Side-chain edits in a nanobody against a DUF5050 protein

The starting design is a nanobody (VHH) of 118 residues, modelled against a DUF5050 domain-containing protein from Bacillota. The target sequence may represent just one domain of that protein.

Target: MEYGKVKNISFDKNILYIGDKNIVFEDEIFQVKIEDDKIYVLLDIKPKEKLTYDDCNNVFCYSGKGRKIWQIGVRPKGNPTVYTMINFDDKYLYANDFMGRRYYIDKNTGEIQGMMIAK

Starting nanobody: EVQLQASGGGLVQPGGSLRLSCAASGIVDNVRFTSWYRQAPGKQREVVATILKSGLTLYQDSVEGRFTISRDMAKNTVYLQMNSLKPEDTAVYFCNAVFRGFEPKEYWGQGTQVTVSS

A model of the two together, with the target as the first chain:
Amino acid sequence: MEYGKVKNISFDKNILYIGDKNIVFEDEIFQVKIEDDKIYVLLDIKPKEKLTYDDCNNVFCYSGKGRKIWQIGVRPKGNPTVYTMINFDDKYLYANDFMGRRYYIDKNTGEIQGMMIAK
Amino acid sequence: EVQLQASGGGLVQPGGSLRLSCAASGIVDNVRFTSWYRQAPGKQREVVATILKSGLTLYQDSVEGRFTISRDMAKNTVYLQMNSLKPEDTAVYFCNAVFRGFEPKEYWGQGTQVTVSS
């Protein structure tokens, strides 16, 4: 199971378990999606007086061996808010904020390729 | 399974206030965030406010400063306090909850009508 679906993946609160490895985040985990040996993680960001863009870049990618591959790239402009849902298809990872803005993400780099209003 | 019950709608004059409630029943341990949406006649449903499990609150620009989303964790209830109501706030309001997980599930409550009219 090294290349296809990674087995023995679970999470509890702020900890992602990948086989024998533990990844500890500063925030709790909302969602995990698995695509082959890529593990996408969405975090539940704690309140602050003012969220920065970096605070709002709450999507990460890890390998099936537990190495951090990327944190989601900066948005080209606009609204510092968190992402609330992720999914993927054959071409892109998608990250949505609470307003329904859907960002298209390069799976290898985490860089934002575009945005649209989700239906 | 989670069931959501929205209540508190009504008819109110411009400038008035209402408090909506979204009570959750069933197994709620994995609810990650709760949102209020609204849909005016002939319009698409739009998000109004969201509260995350962490306590972070998020608001649509048109309601920020007038509406406050909050929760009572002991009662499994999320509130939307709506102040300084305007005719354009007239809509059916819905609550929505999304669960933590690999494939987060989404649950909707029935709507409650808010009418702001003289």

Residues are numbered sequentially along each chain, not by an antibody scheme. All structures and effects on binding described here come from calculation rather than experiment.

The nanobody sits across both strands and loops of the target. In CDR1, Arg32 rests on target Phe30 and Phe33 on target Thr84. In CDR2, Leu52 also meets target Phe30, Lys53 forms a salt bridge with target Glu28, Ser54 hydrogen-bonds to target Asp44 and Ile45, and Leu56 lies against target Pro47, Leu51 and Val82. Binder Thr50 and Leu58, with framework residues Val47 and Gln60, cover a patch formed by target Phe98 and Met99. In CDR3, Arg100 touches target Phe11, Gly101 makes a backbone hydrogen bond with target Phe30, Phe102 lies among nonpolar side chains, and Pro104 meets target Gln31.

Each mutant carries one edit to the nanobody and is compared with the template, the highest-ranking design so far.

Mutant 1. S54I, in CDR2, is predicted to be strongly deleterious. In the template, Ser54 fits against target Asp44, hydrogen-bonds to it through both backbone and side chain, and also bonds to the backbone of target Ile45. The mutant yields no reliable pose, so its contacts cannot be read. Isoleucine is bulkier and has no hydroxyl, which probably suits this close, polar site poorly.

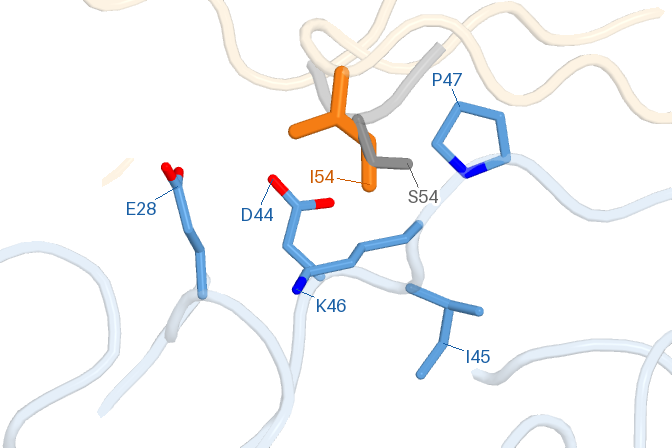
The S54I site beside target Asp44, Ile45 and Lys46, with the old side chain in gray, the new one in orange and target residues in blue. Only one of the repeated predictions is pictured each time, with dashes for its possible hydrogen bonds; some don't hold up in repeat predictions, and the text doesn't count them.

Mutant 2. S54N ranks far lower than the template. Asparagine keeps a hydrogen bond to the backbone of target Ile45 and touches target Pro47, but loses serine's bonds to target Asp44. The surroundings shift too: binder Leu52 leaves target Phe30, and Leu58 replaces Leu56 against target Val82. New salt bridges from binder Arg32 to target Glu28 and Asp44 do not make up the difference. Polarity alone is evidently insufficient here, and the size and reach of the side chain seem to matter.

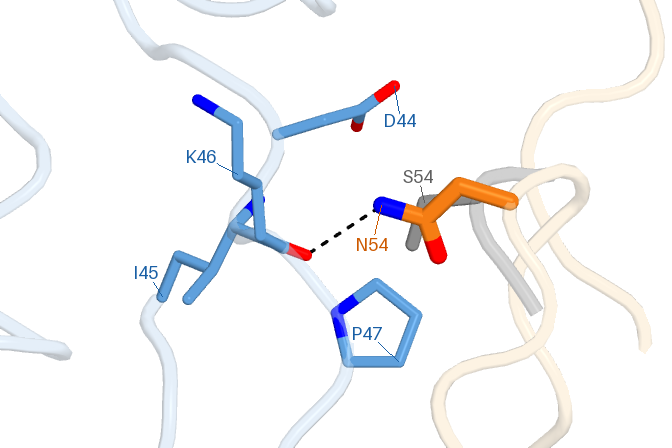
Close-up of S54N with target Asp44, Ile45, Lys46 and Pro47.

Mutant 3. For F102Y, in CDR3, the predicted effect is positive. Phe102 packs against target Ile9, Phe11, Val32 and Ile34. Tyr102 gives up that packing and instead makes a backbone hydrogen bond with target Lys33. The added hydroxyl makes the ring more polar and may favor a different placement of the loop, although the contacts do not establish why this ranks higher. F102Y is carried forward into the template.

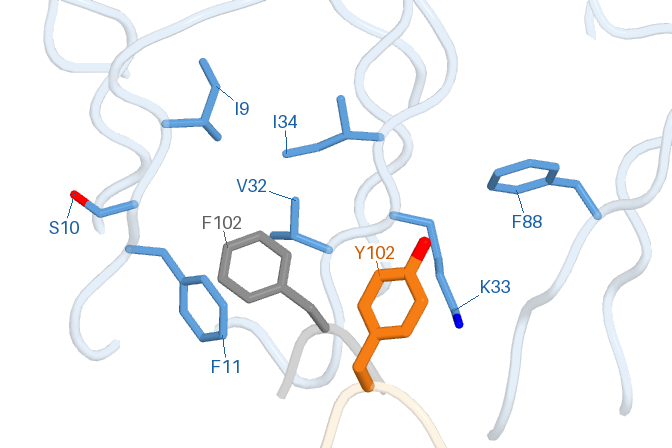
F102Y shown with target Ile9, Phe11, Val32, Lys33 and Ile34.

Mutant 4. L52I, in CDR2, has a strongly negative predicted effect. Leu52 packs against the ring of target Phe30, whereas the mutant cannot be placed on the target with confidence. The two side chains are equally large and similarly hydrophobic, but isoleucine branches at the beta carbon, next to the backbone. The likely problem is therefore shape, either in meeting the ring or in supporting the local conformation of CDR2.

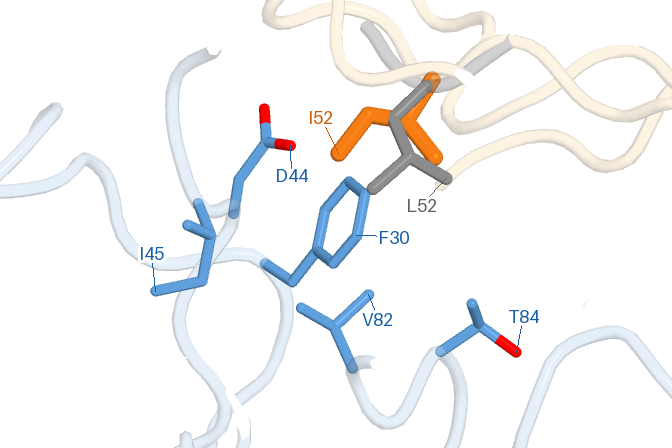
L52I laid onto the template's pose, near target Phe30, Asp44, Val82 and Thr84.

Mutant 5. R32M, in CDR1, ranks higher. In the current template, Arg32 lies on target Phe30 and hydrogen-bonds to target Gln31 and the backbone of target Thr84. Met32 loses those bonds but packs against both Phe30 and Gln31. A plausible reading is that methionine preserves the useful nonpolar contact while avoiding the cost of partly burying a charge. The template now carries R32M along with F102Y.

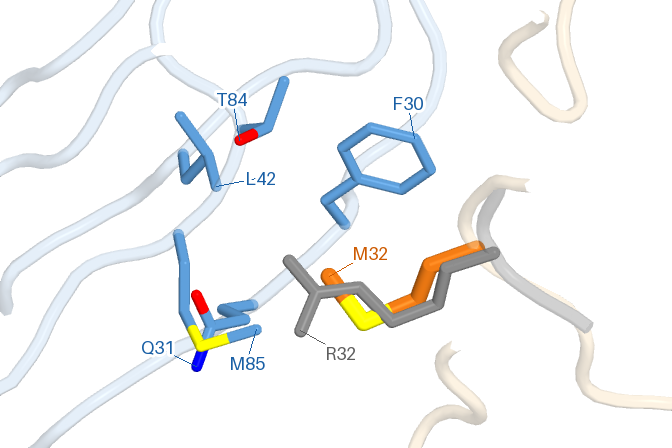
The R32M edit among target Phe30, Gln31, Thr84 and Met85.

Mutant 6. S54K is predicted to be deleterious. Lysine retains the backbone hydrogen bond to target Asp44, packs against target Glu28, Asp44 and Lys46, and forms a salt bridge with Glu28. Binder Leu56 also gains contact with target Ile45. Missing are serine's other hydrogen bonds, to Asp44 and the Ile45 backbone. The favorable charge pairing may explain why the penalty is milder than for isoleucine or asparagine, but it apparently cannot replace the close fit of a small hydroxyl.

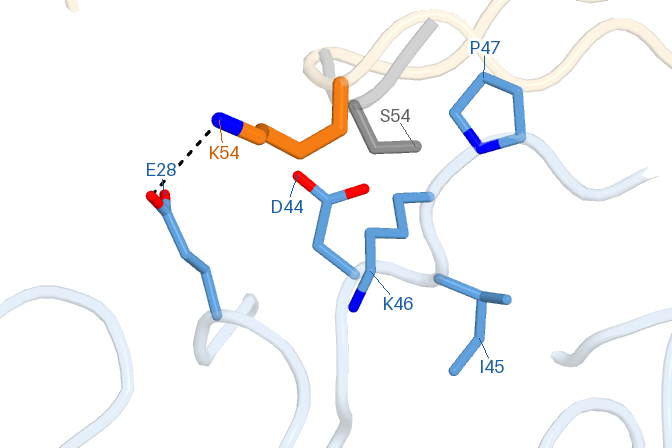
S54K beside target Glu28, Asp44, Ile45 and Lys46.

Mutant 7. K53H, in CDR2, is predicted to be neutral. By this stage Lys53 only grazes target Glu28, Phe30 and Asp44, and its original salt bridge is no longer a steady feature. Histidine makes a hydrogen bond to target Asp44, and binder Arg100 gains one to the backbone of target Ile29. Such bonds may do little more than replace bonds to water. Lys53 stays in the template.

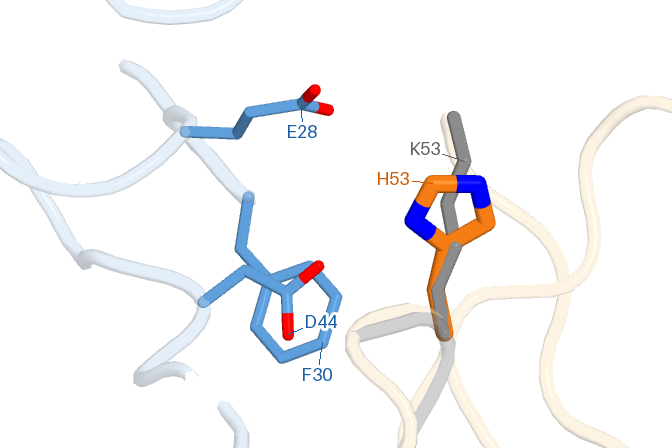
Close-up of K53H with target Glu28, Phe30 and Asp44.

Mutant 8. E103D, in CDR3, ranks about level with the template. Glu103 forms a salt bridge with target Lys33, and the shorter aspartate keeps it, presumably because the flexible lysine can reach either carboxylate. Binder Arg100 again bonds to the backbone of target Ile29, with no evident benefit. The edit is not kept.

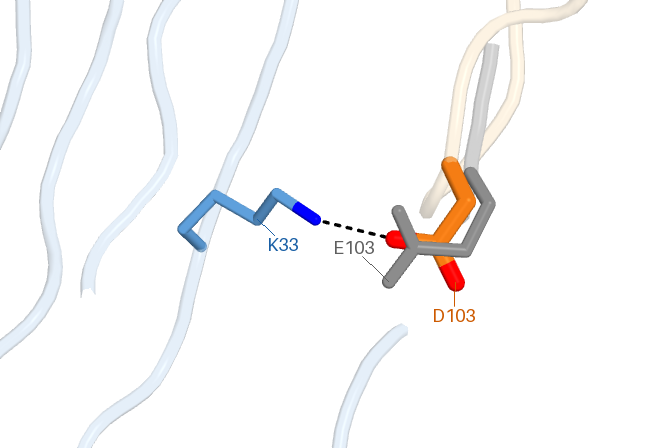
The E103D site and target Lys33.

Mutant 9. The predicted effect of V31I, in CDR1, is negligible. Neither valine nor isoleucine makes lasting contact with the target, so the extra carbon has no target surface to pack against. Val31 remains.

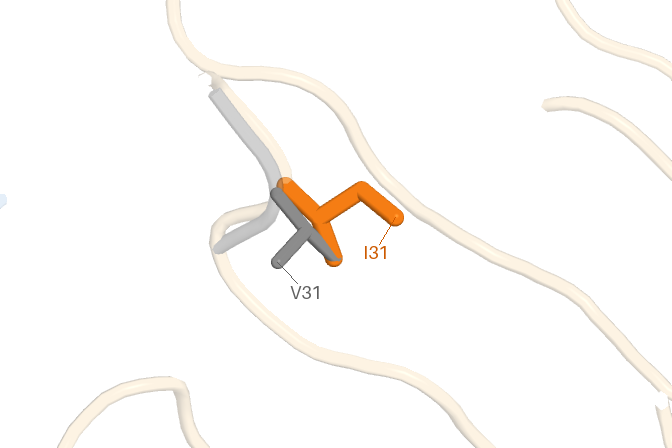
Close-up of V31I, with no target residue near enough to be drawn.

Mutant 10. Y102T is predicted to be neutral. Threonine loses tyrosine's backbone hydrogen bond to target Lys33 and makes no persistent contact of its own. The salt bridge from binder Glu103 to target Lys33 also disappears, while binder Arg100 gains hydrogen bonds to the backbones of target Ile29 and Phe30. CDR3 appears to exchange one set of polar contacts for another of similar value. The template keeps Tyr102.

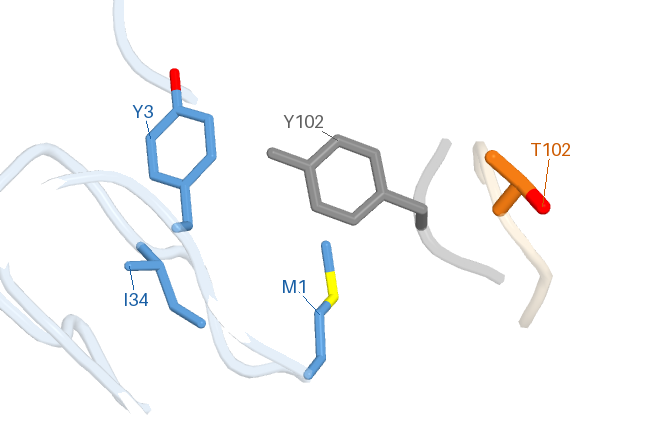
Y102T shown with target Met1, Tyr3 and Ile34.

Mutant 11. Y102V ranks neither higher nor lower to any clear degree. Valine only brushes target Lys33, and both the backbone hydrogen bond and the Glu103 salt bridge to that lysine are lost. Binder Arg100 picks up a bond to the backbone of target Ile29. Valine has neither a ring nor a hydroxyl, so neither feature seems necessary to match tyrosine. The template is unchanged.

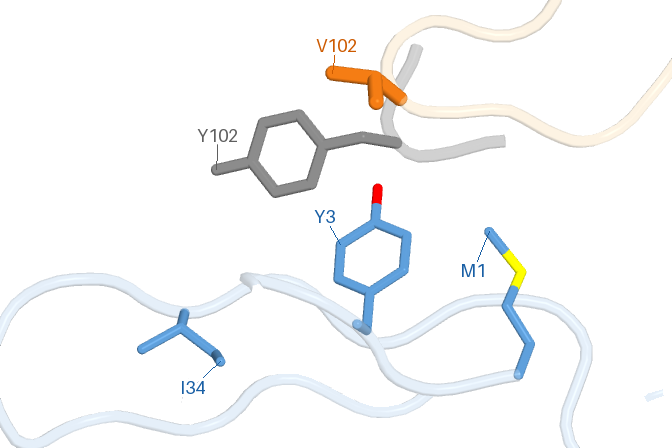
The Y102V edit near target Met1, Tyr3 and Ile34.

Mutant 12. L58I, in CDR2, ranks far lower. Leucine and isoleucine both pack against target Phe98, so the contacts do not explain the drop. Moving the branch toward the backbone could alter the quality of that packing or the local shape of the nanobody, but this is conjecture. As at binder position 52, a seemingly conservative edit carries a large predicted cost.

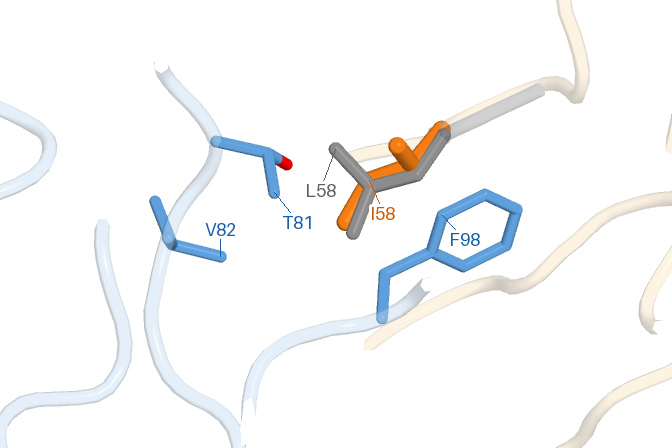
L58I beside target Thr81, Val82 and Phe98.

Mutant 13. L52P is predicted to be highly deleterious. No dependable pose emerges to compare with the packing of Leu52 on target Phe30. Proline has a shorter reach, restricts the backbone and lacks an amide hydrogen. Taken with L52I, the result suggests that this position depends on leucine's particular shape and the backbone geometry it allows.

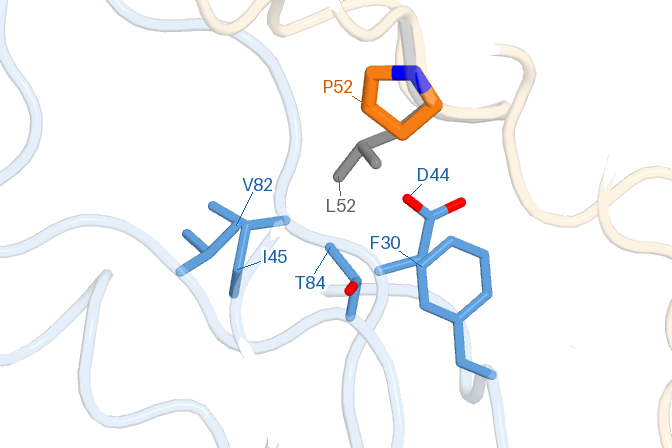
L52P superimposed on the template's pose, with target Phe30, Asp44, Val82 and Thr84.

Mutant 14. With S54Y, the predicted effect is strongly negative. The binding pose becomes uncertain, leaving no trustworthy counterpart to serine's hydrogen bonds with target Asp44 and Ile45. Tyrosine does have a hydroxyl, but at the far end of a large ring, where it is unlikely to reach the same partners.

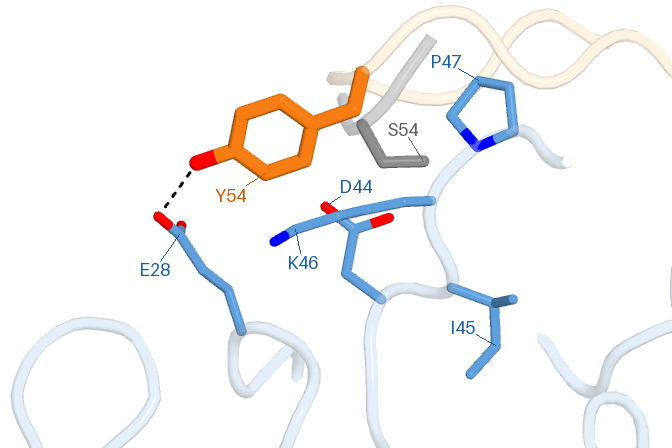
Close-up of S54Y with target Glu28, Asp44, Ile45, Lys46 and Pro47.

Mutant 15. D29S, in CDR1, is predicted to be neutral. Neither aspartate nor serine engages the target consistently, which fits the lack of any clear effect from removing this negative charge. Asp29 is retained.

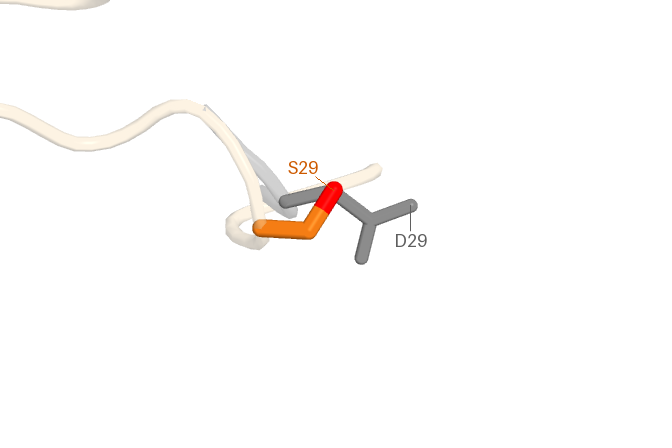
The D29S site, which has no target residue close enough to show.

Mutant 16. Y102S ranks about the same as the template. Serine preserves the backbone hydrogen bond to target Lys33, and binder Arg100 adds bonds to the backbones of target Ile29 and Phe30. Since threonine and valine do about as well without the Lys33 bond, that bond cannot be essential. The gain from F102Y may owe more to removing phenylalanine than to anything specific to tyrosine. Tyr102 stays.

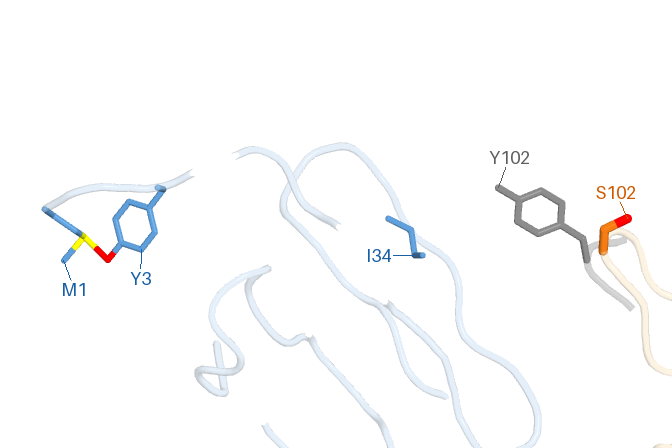
Y102S with target Met1, Tyr3 and Ile34.

Mutant 17. S54P ranks much lower. The mutant has no well-defined pose on the target, where Ser54 holds Asp44 and Ile45. Proline lacks both the hydroxyl and the backbone amide hydrogen, so it could not reproduce serine's hydrogen bonds, and its ring may also distort the CDR2 turn. The edit is not carried forward.

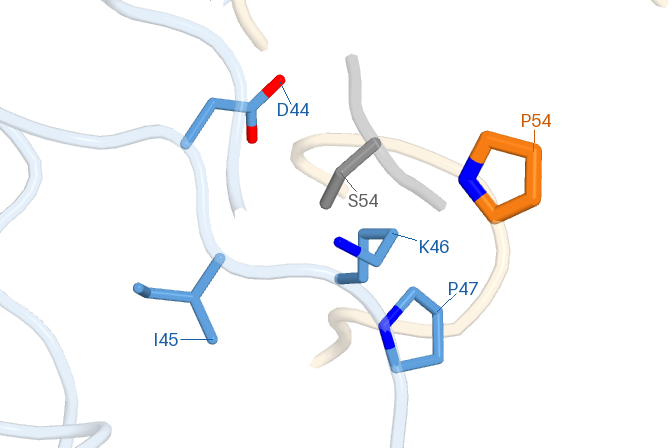
S54P laid onto the template's pose, beside target Asp44, Ile45, Lys46 and Pro47.

The best design overall carries R32M and F102Y. It ranks far higher than the starting nanobody, and its interface is predicted with confidence.

Final nanobody: EVQLQASGGGLVQPGGSLRLSCAASGIVDNVMFTSWYRQAPGKQREVVATILKSGLTLYQDSVEGRFTISRDMAKNTVYLQMNSLKPEDTAVYFCNAVFRGYEPKEYWGQGTQVTVSS

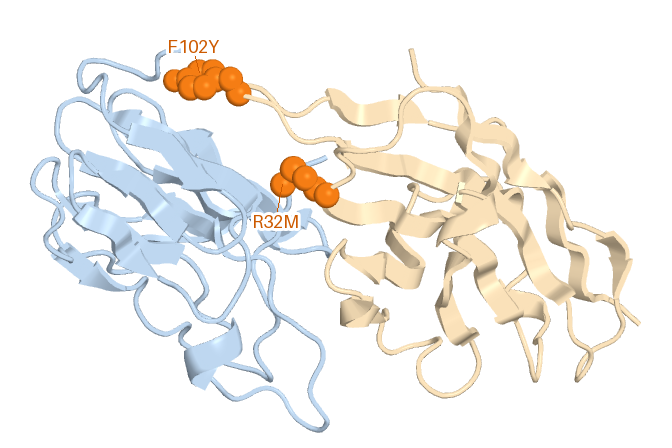
The whole final complex, with the target in pale blue, the nanobody in pale orange and the side chains changed by R32M and F102Y as orange spheres.

Against this target, the predictions favor a closely fitted CDR2. Binder position 54 is best served by serine, small and able to hydrogen-bond with the target loop at Asp44 and Ile45. Leucine is preferred at position 52, against target Phe30, and at position 58, against target Phe98. At position 32, uncharged methionine is favored over arginine for packing on target Phe30 and Gln31. Binder Phe33, Val47, Thr50, Leu56, Gln60 and Pro104 supply further packing in the model, though their preferences remain untested.

There is more freedom elsewhere. Position 102 favors tyrosine over phenylalanine but accepts serine, threonine or valine about as well as tyrosine. Position 103 takes either acidic residue opposite target Lys33, and the edits tried at 29, 31 and 53 make little difference. The predictions argue against larger side chains or proline at 54, isoleucine or proline at 52, and isoleucine at 58. They favor preserving the fit at these positions over adding hydrogen bonds or salt bridges around them.